# Editing a minibinder along a thioesterase strand

The surface covered by this binder was a β-strand of its target, a thioesterase superfamily protein from Cyanobacteriota, together with a little of the neighbouring helix and loop. An exposed strand offers a partner backbone groups to pair with, and a row of side chains to accommodate.

Target sequence: MNREKLLPFEIALPLSVRTYDIDFAGIVSNIVFIRWLEDLRCEILVNHLPIEEQLQNGVAPLLIQTQIDYKKSITLVDKPIGRMWISKLKTMKWFVNAEISVDGIIAATAEQTGCFIDLTTRRPVPVPAELQQKYLEYHQRL

Starting minibinder, 63 residues: SSEMDRVRDFLLAYVAKEAGLPNVKSAEVEQDPDTGDYTLLATFWKDDGSSRTVVQNFPPDFV

A model of the two together, with the target as the first chain:
């Protein structure tokens, strides 16, 4: 999907369909979509809060909820593309939206919600200020 | 186990009510042996023939 302007932290990633992703009916199993969503979240973080920085600061994202609508099956010969963006950042929670498409047709849509935790105490902490600042900058540019 | 079946049914009822989706396609629950947290994976039929899946974590004292 092309637009005149990007959504906050928007990425797009070709997704691999592997032979072991396919159930006996020749269709990508639903759990594979969940793994693809994690791949998309990781791609956002590579660009904006690398794992080395997370470990150095003793914080990590924690996924709380996933909602995913399965609209169209995906097969071994399909070449899906995943898109993900941050839809909202609150003080304590992050929200992402995702679309997985084949040939421009939406096969799944998803929302995921989470927080950040302190790795030592395991208590929730605020979304890192660097991400909050980058989110505000995206809105200023848009 | 019957205990896990009871937990699954309890959490499913909670999630189904919050989602407003009465038509359950499937549900399963797992428990993390280290934390005791439950994870519910529930799939619901929507009116248009598509489905929605909710994956949600719960602390053990929620149940």
């Amino acid at each position: 999907m092309n637009r005149e302007k990007l959504l906050p932290f928007e990425i797009a990633l070709p997704l691999s369909v592997r032979t072991y992703d396919i159930d006996f009916a020749g269709i990508v199993s639903n759990i594979v979509f969940i793994r693809w969503l994690e791949d998309l979240r990781c791609e956002i973080l590579v660009n904006h809060l690398p794992i080395e920085e997370q470990l150095q600061n003793g914080v990590a994202p924690l996924l709380i909820q996933t909602q995913i609508d399965y609209k169209k099956s995906i097969t071994l010969v399909d070449k899906p593309i995943g898109r993900m963006w941050i839809s909202k950042l609150k003080t304590m929670k992050w929200f992402v939206n995702a679309e997985i498409s084949v040939d421009g047709i939406i096969a799944a849509t998803a929302e995921q919600t989470g927080c950040f935790i302190d790795l030592t105490t395991r208590r929730p902490v605020p979304v890192p200020a660097e991400l909050q600042q980058k989110y505000l900058e995206y809105h200023q540019r848009l | 186990s019957s205990e896990m079946d009871r937990v699954r049914d309890f959490l499913l009822a909670y999630v189904a009510k919050e989602a407003g989706l009465p038509n359950v396609k499937s549900a399963e629950v797992e428990q993390d042996p280290d934390t005791g947290d439950y994870t519910l994976l529930a799939t619901f039929w929507k009116d248009d023939g598509s489905s929605r899946t909710v994956v949600q974590n719960f602390p053990p004292d929620f149940v």

In the starting design, the binder's third strand ran along the target's strand. Binder Ser51, Thr53, Val55 and Asn57 made backbone hydrogen bonds with target Tyr70, Ile68, Thr66 and Ile64, respectively. Binder Lys46 and Arg52 formed salt bridges with target Asp69, while binder Val54 and Gln56 rested against target Gln65.

All structures and binding outcomes here were predicted by computation, and none was measured in an experiment. A script chose the edits, applying each step to the best design so far, called the working design.

## Step 1: V55L and N57Q

Predicted engagement of the target by the V55L, N57Q variant persisted essentially unchanged. Binder Leu55 and Gln57 kept the backbone hydrogen bonds to target Thr66 and Ile64. These bonds do not involve the side chains, which may explain why slightly longer ones of similar chemistry made little difference. Neither edit was kept.

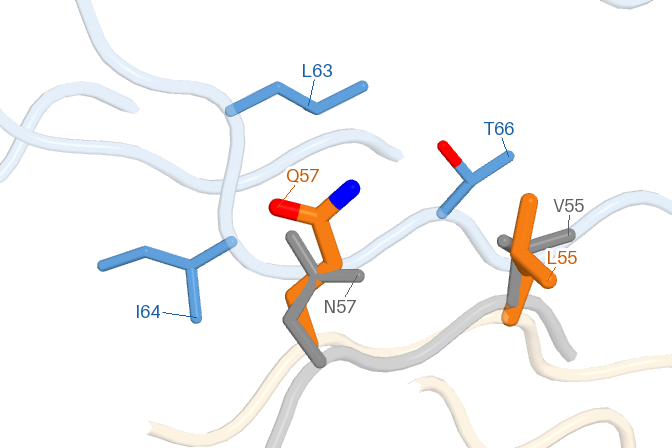
V55L and N57Q beside target Leu63, Ile64 and Thr66, with old side chains in gray, new ones in orange and target residues in blue. Throughout, dashed lines are the polar contacts of just the one model drawn; the text counts only contacts that most of the models share.

## Step 2: S51L

For the S51L variant, the result was a gain in predicted binding over the working design. Leucine made the same backbone hydrogen bond to target Tyr70 as serine, so the contacts do not explain the gain. A larger nonpolar side chain may simply suit this end of the strand. S51L was carried forward.

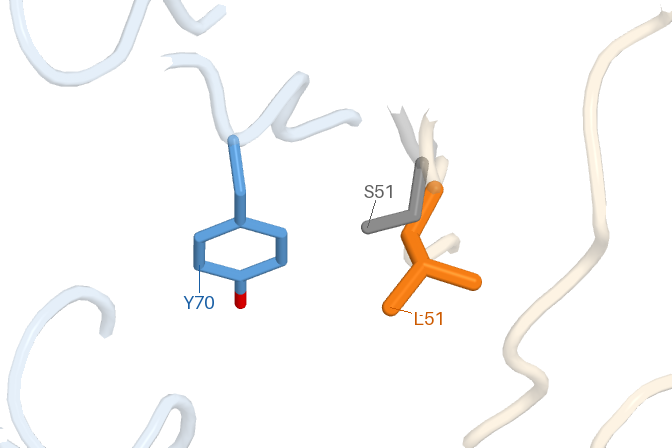
S51L beside target Tyr70.

## Step 3: E18N

Once E18N was made, the modelled interaction was preserved much as in the working design. Position 18 lay in the binder's first helix, where neither glutamate nor asparagine touched the target consistently. Glu18 stayed.

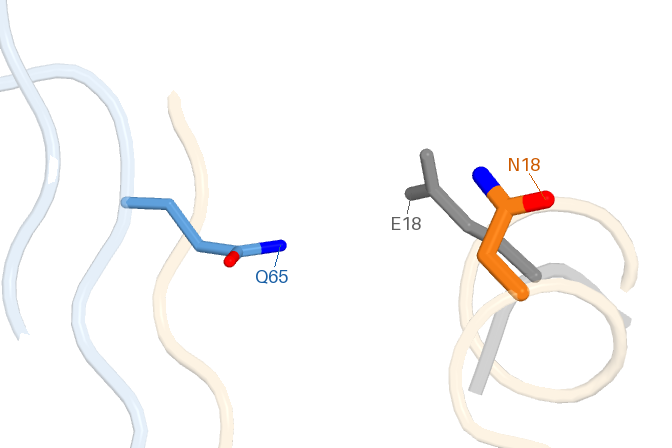
E18N with target Gln65.

## Step 4: A19Q

The A19Q variant's predicted affinity was higher than that of the working design. Ala19, in the same binder helix, had made no lasting contact, whereas glutamine hydrogen-bonded to target Gln67. Its length and polar tip probably let the helix contribute alongside the paired strands. A19Q joined the working design.

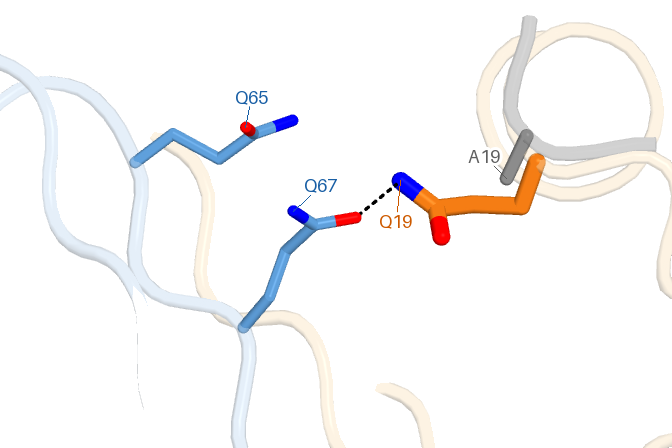
A19Q with target Gln65 and Gln67.

## Step 5: L41V and V54S

With L41V and V54S present, the binder's hold was predicted to loosen. Position 41, on the binder's second strand, had no regular target contact before or after. Binder Ser54 traded valine's packing against target Gln65 for a hydrogen bond to target Gln67. Nearby, binder Val55 settled against target Thr66, but binder Gln56 lost its hydrogen bond to target Gln65.

The losses around Gln65 may have outweighed the new contacts, though neither edit was tested alone. Both were dropped.

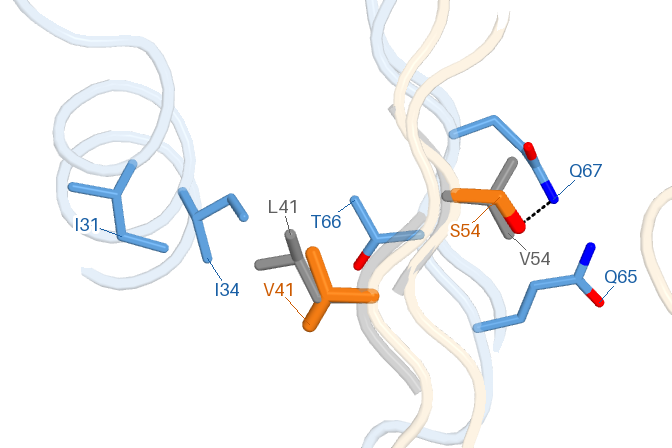
V54S and L41V with target Ile31, Ile34, Gln65, Thr66 and Gln67.

## Step 6: Q19H

The binder was altered by Q19H, and its computed grip was thereby loosened. Histidine lay against target Gln67 without making glutamine's hydrogen bond. Alanine had also lacked that bond, suggesting that the bond was what made glutamine useful. Gln19 stayed.

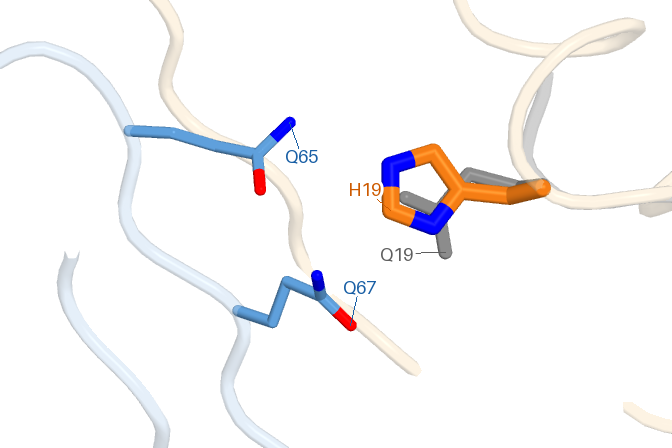
Q19H with target Gln65 and Gln67.

## Step 7: L41R and V54W

Predicted engagement by the L41R, V54W variant waned sharply. The binder could not be placed reliably, leaving its new contacts unknown. Tryptophan may have been too bulky for valine's place against target Gln65, or a charge at binder position 41 may have disturbed the fold. Neither edit was kept.

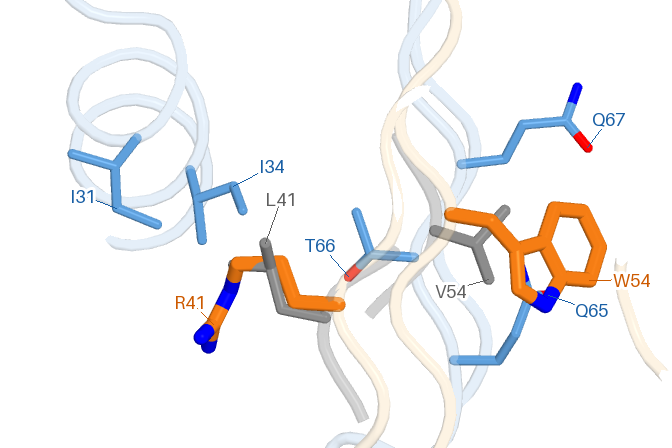
V54W and L41R with target Ile31, Ile34, Gln65, Thr66 and Gln67.

## Step 8: N57D

For N57D, the result was a large loss of predicted binding. Binder Asn57 had paired with the backbone of target Ile64, but no dependable arrangement emerged with aspartate. The two side chains are nearly the same size, which points to negative charge as a possible cause. The edit was discarded.

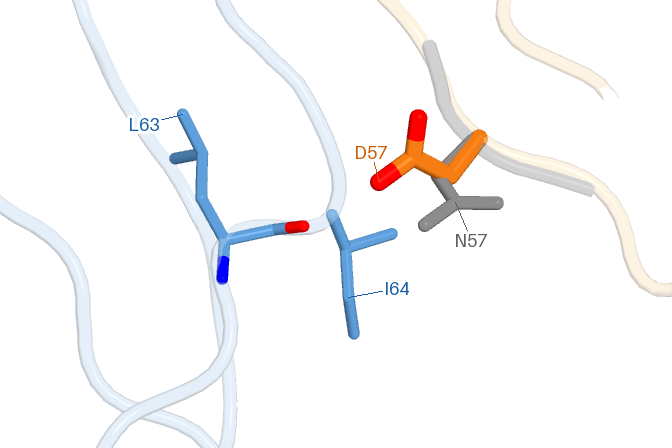
N57D laid onto the earlier design's pose, with target Leu63 and Ile64.

## Step 9: R52H

Once R52H was made, the modelled interaction was severely undermined. Binder Arg52 had made a hydrogen bond to target Gln67 and a salt bridge with target Asp69. Histidine touched and hydrogen-bonded to both, but the salt bridge disappeared, as did the packing of binder Thr53 against target Tyr70. A shorter, mostly neutral side chain apparently could not replace the charge pairing. Arg52 stayed.

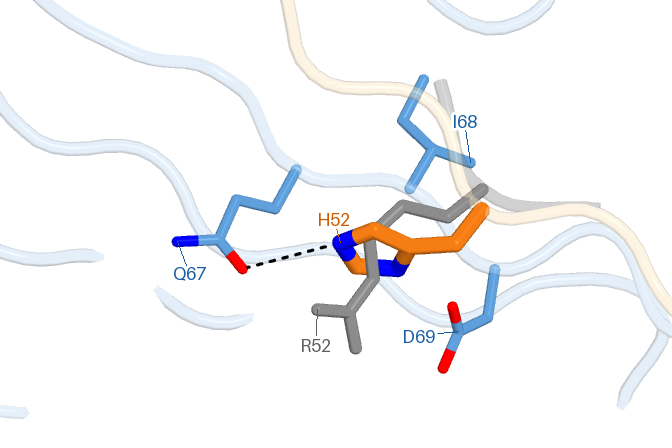
R52H with target Gln67, Ile68 and Asp69.

## Step 10: Q19Y and L41E

The Q19Y, L41E variant's predicted affinity was far lower than the working design's, and its position on the target was uncertain. Tyrosine replaced the binder glutamine that had bonded to target Gln67, while glutamate put a charge in place of nonpolar Leu41 on the binder's second strand. Either could have been responsible, and both were dropped.

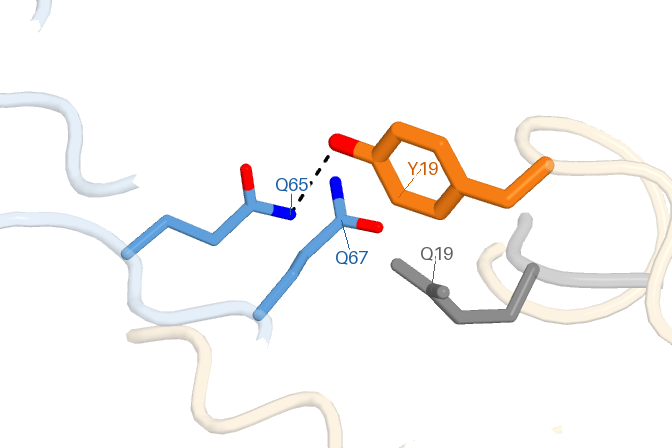
Q19Y with target Gln65 and Gln67.

## Step 11: L51M

With L51M present, the binder's hold was expected to stay about the same. Methionine retained the backbone hydrogen bond to target Tyr70. Like leucine it is sizeable and nonpolar, consistent with a preference for that kind of side chain here. The working design kept Leu51.

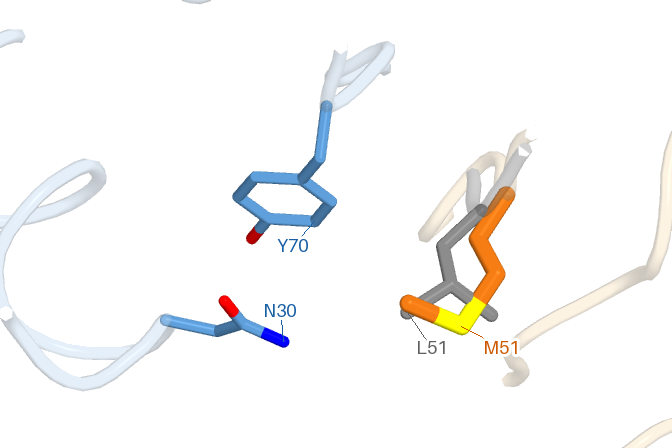
L51M with target Asn30 and Tyr70.

## Step 12: N57Y

The binder was altered by N57Y, which left its predicted grip much as it was. Tyrosine preserved the backbone bond to target Ile64 and added packing against target Leu63 and Ile64. There was evidently room for a ring, but the extra contact brought no clear benefit. The edit was not kept.

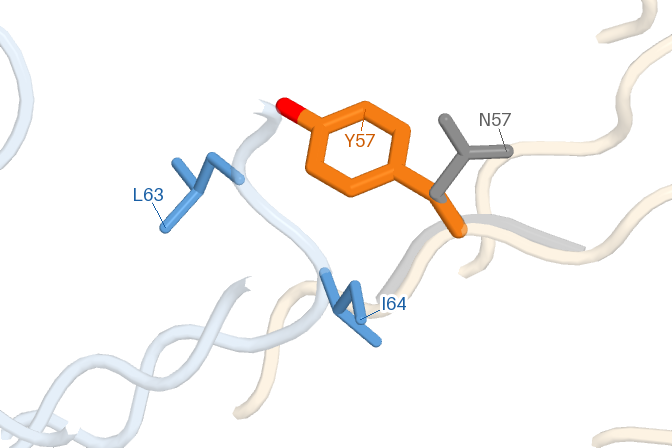
N57Y with target Leu63 and Ile64.

## Step 13: R52F and Q56I

Computed engagement by the R52F, Q56I variant fell steeply, with no trustworthy model of the complex. Phenylalanine could not supply arginine's salt bridge to target Asp69 or its hydrogen bond to target Gln67, and isoleucine's side chain could not hydrogen-bond to target Gln65. Nonpolar residues probably suited this polar row poorly, although the edits' separate effects are unknown. Both were discarded.

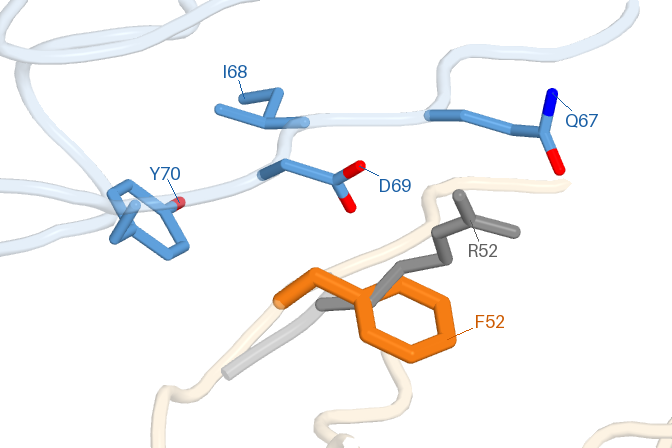
R52F laid onto the earlier design's pose, with target Gln67, Ile68, Asp69 and Tyr70.

## Step 14: L51E

For L51E, the result was a large loss in predicted binding. Binder Leu51 had paired with the backbone of target Tyr70, whereas the variant could not be positioned with confidence. Glutamate is similar in length to the tolerated methionine, so charge seems a likelier cause than size. Leu51 stayed.

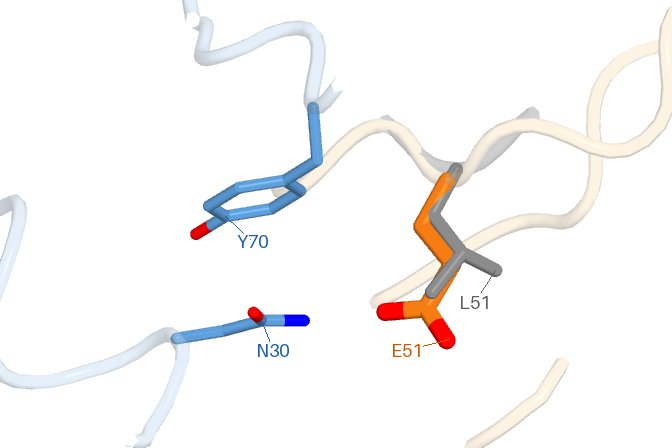
L51E laid onto the earlier design's pose, with target Asn30 and Tyr70.

## Step 15: R52E

Once R52E was made, the predicted interaction was greatly weakened, and the binder's placement became unclear. Glutamate put a negative charge where arginine had paired with target Asp69, plausibly turning attraction into repulsion. As with histidine and phenylalanine, the positive charge was gone. The edit was dropped.

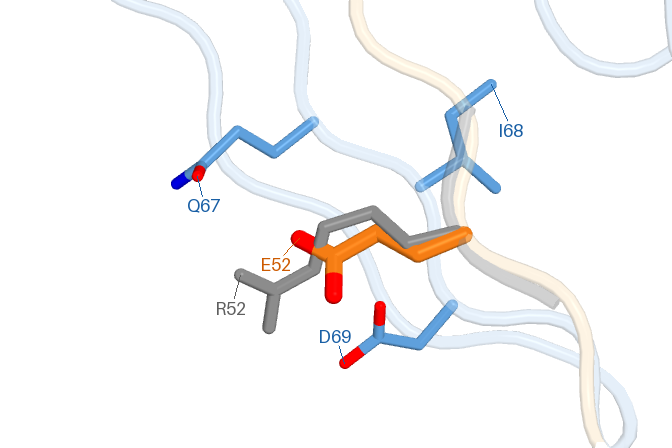
R52E laid onto the earlier design's pose, with target Gln67, Ile68 and Asp69.

## Step 16: Q56R and N57K

The Q56R, N57K variant's predicted affinity was far higher than that of the working design. Binder Arg56 touched and hydrogen-bonded to target Gln65 as glutamine had, and binder Lys57 kept the backbone bond to target Ile64. Further along the strand, binder Arg52 gained packing against target Gln67.

These modest changes hardly explain so large a gain. Added positive charge may have helped, which would fit the poor showing of aspartate at position 57, but neither edit can be credited alone. Both were carried forward.

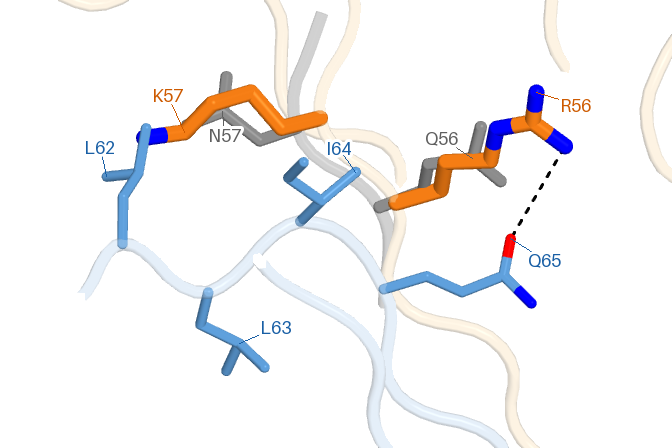
Q56R and N57K with target Leu62, Leu63, Ile64 and Gln65.

## Step 17: T53V

With T53V present, the binder's hold was predicted to loosen greatly. Valine kept the backbone bond to target Ile68 and still lay against target Tyr70, but threonine's hydrogen bond to that tyrosine was lost. Valine has nearly the same shape, with a methyl in place of the hydroxyl, so that polar contact probably mattered a great deal. Thr53 stayed.

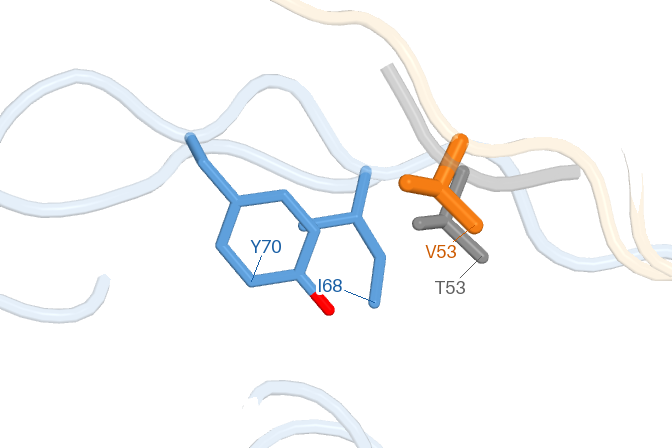
T53V with target Ile68 and Tyr70.

## What this target wants from a binder

The best design overall came from step 16 and carried A19Q, S51L, Q56R and N57K. It ranked far above the start in predicted binding, and its interface was modelled with confidence.

Final sequence: SSEMDRVRDFLLAYVAKEQGLPNVKSAEVEQDPDTGDYTLLATFWKDDGSLRTVVRKFPPDFV

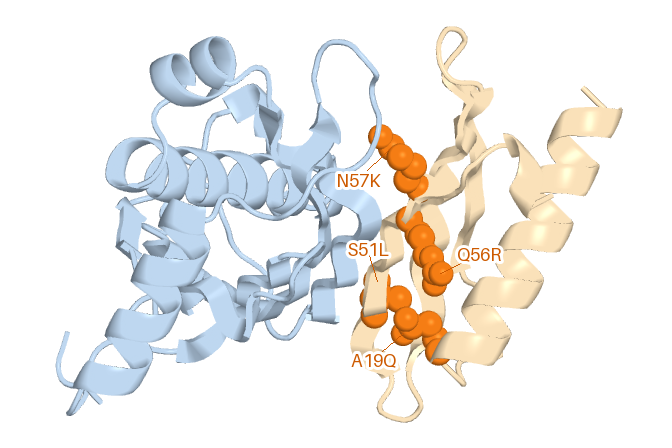
The whole final complex, with the target in pale blue, the binder in pale orange and side chains that differ from the start as orange spheres.

The predictions favor a binder strand whose positions 51, 53, 55 and 57 pair with the backbone of target Tyr70, Ile68, Thr66 and Ile64. On that frame, they favor arginine at 52 for a salt bridge with target Asp69, threonine at 53 for a hydrogen bond to target Tyr70, and glutamine at helix position 19 to reach target Gln67. Binder Lys46 also paired with Asp69 but was never varied.

Binder position 51 did best with nonpolar leucine or methionine, and positions 56 and 57 with arginine and lysine together. Keeping binder Leu41 and Val54 was also favored, though both were changed only in combination with another edit.

The predictions argue against acidic side chains at binder positions 51, 52 and 57, and against giving up the salt bridge at 52 or the side-chain hydrogen bonds at 19 and 53, even for a residue that still fits against the target.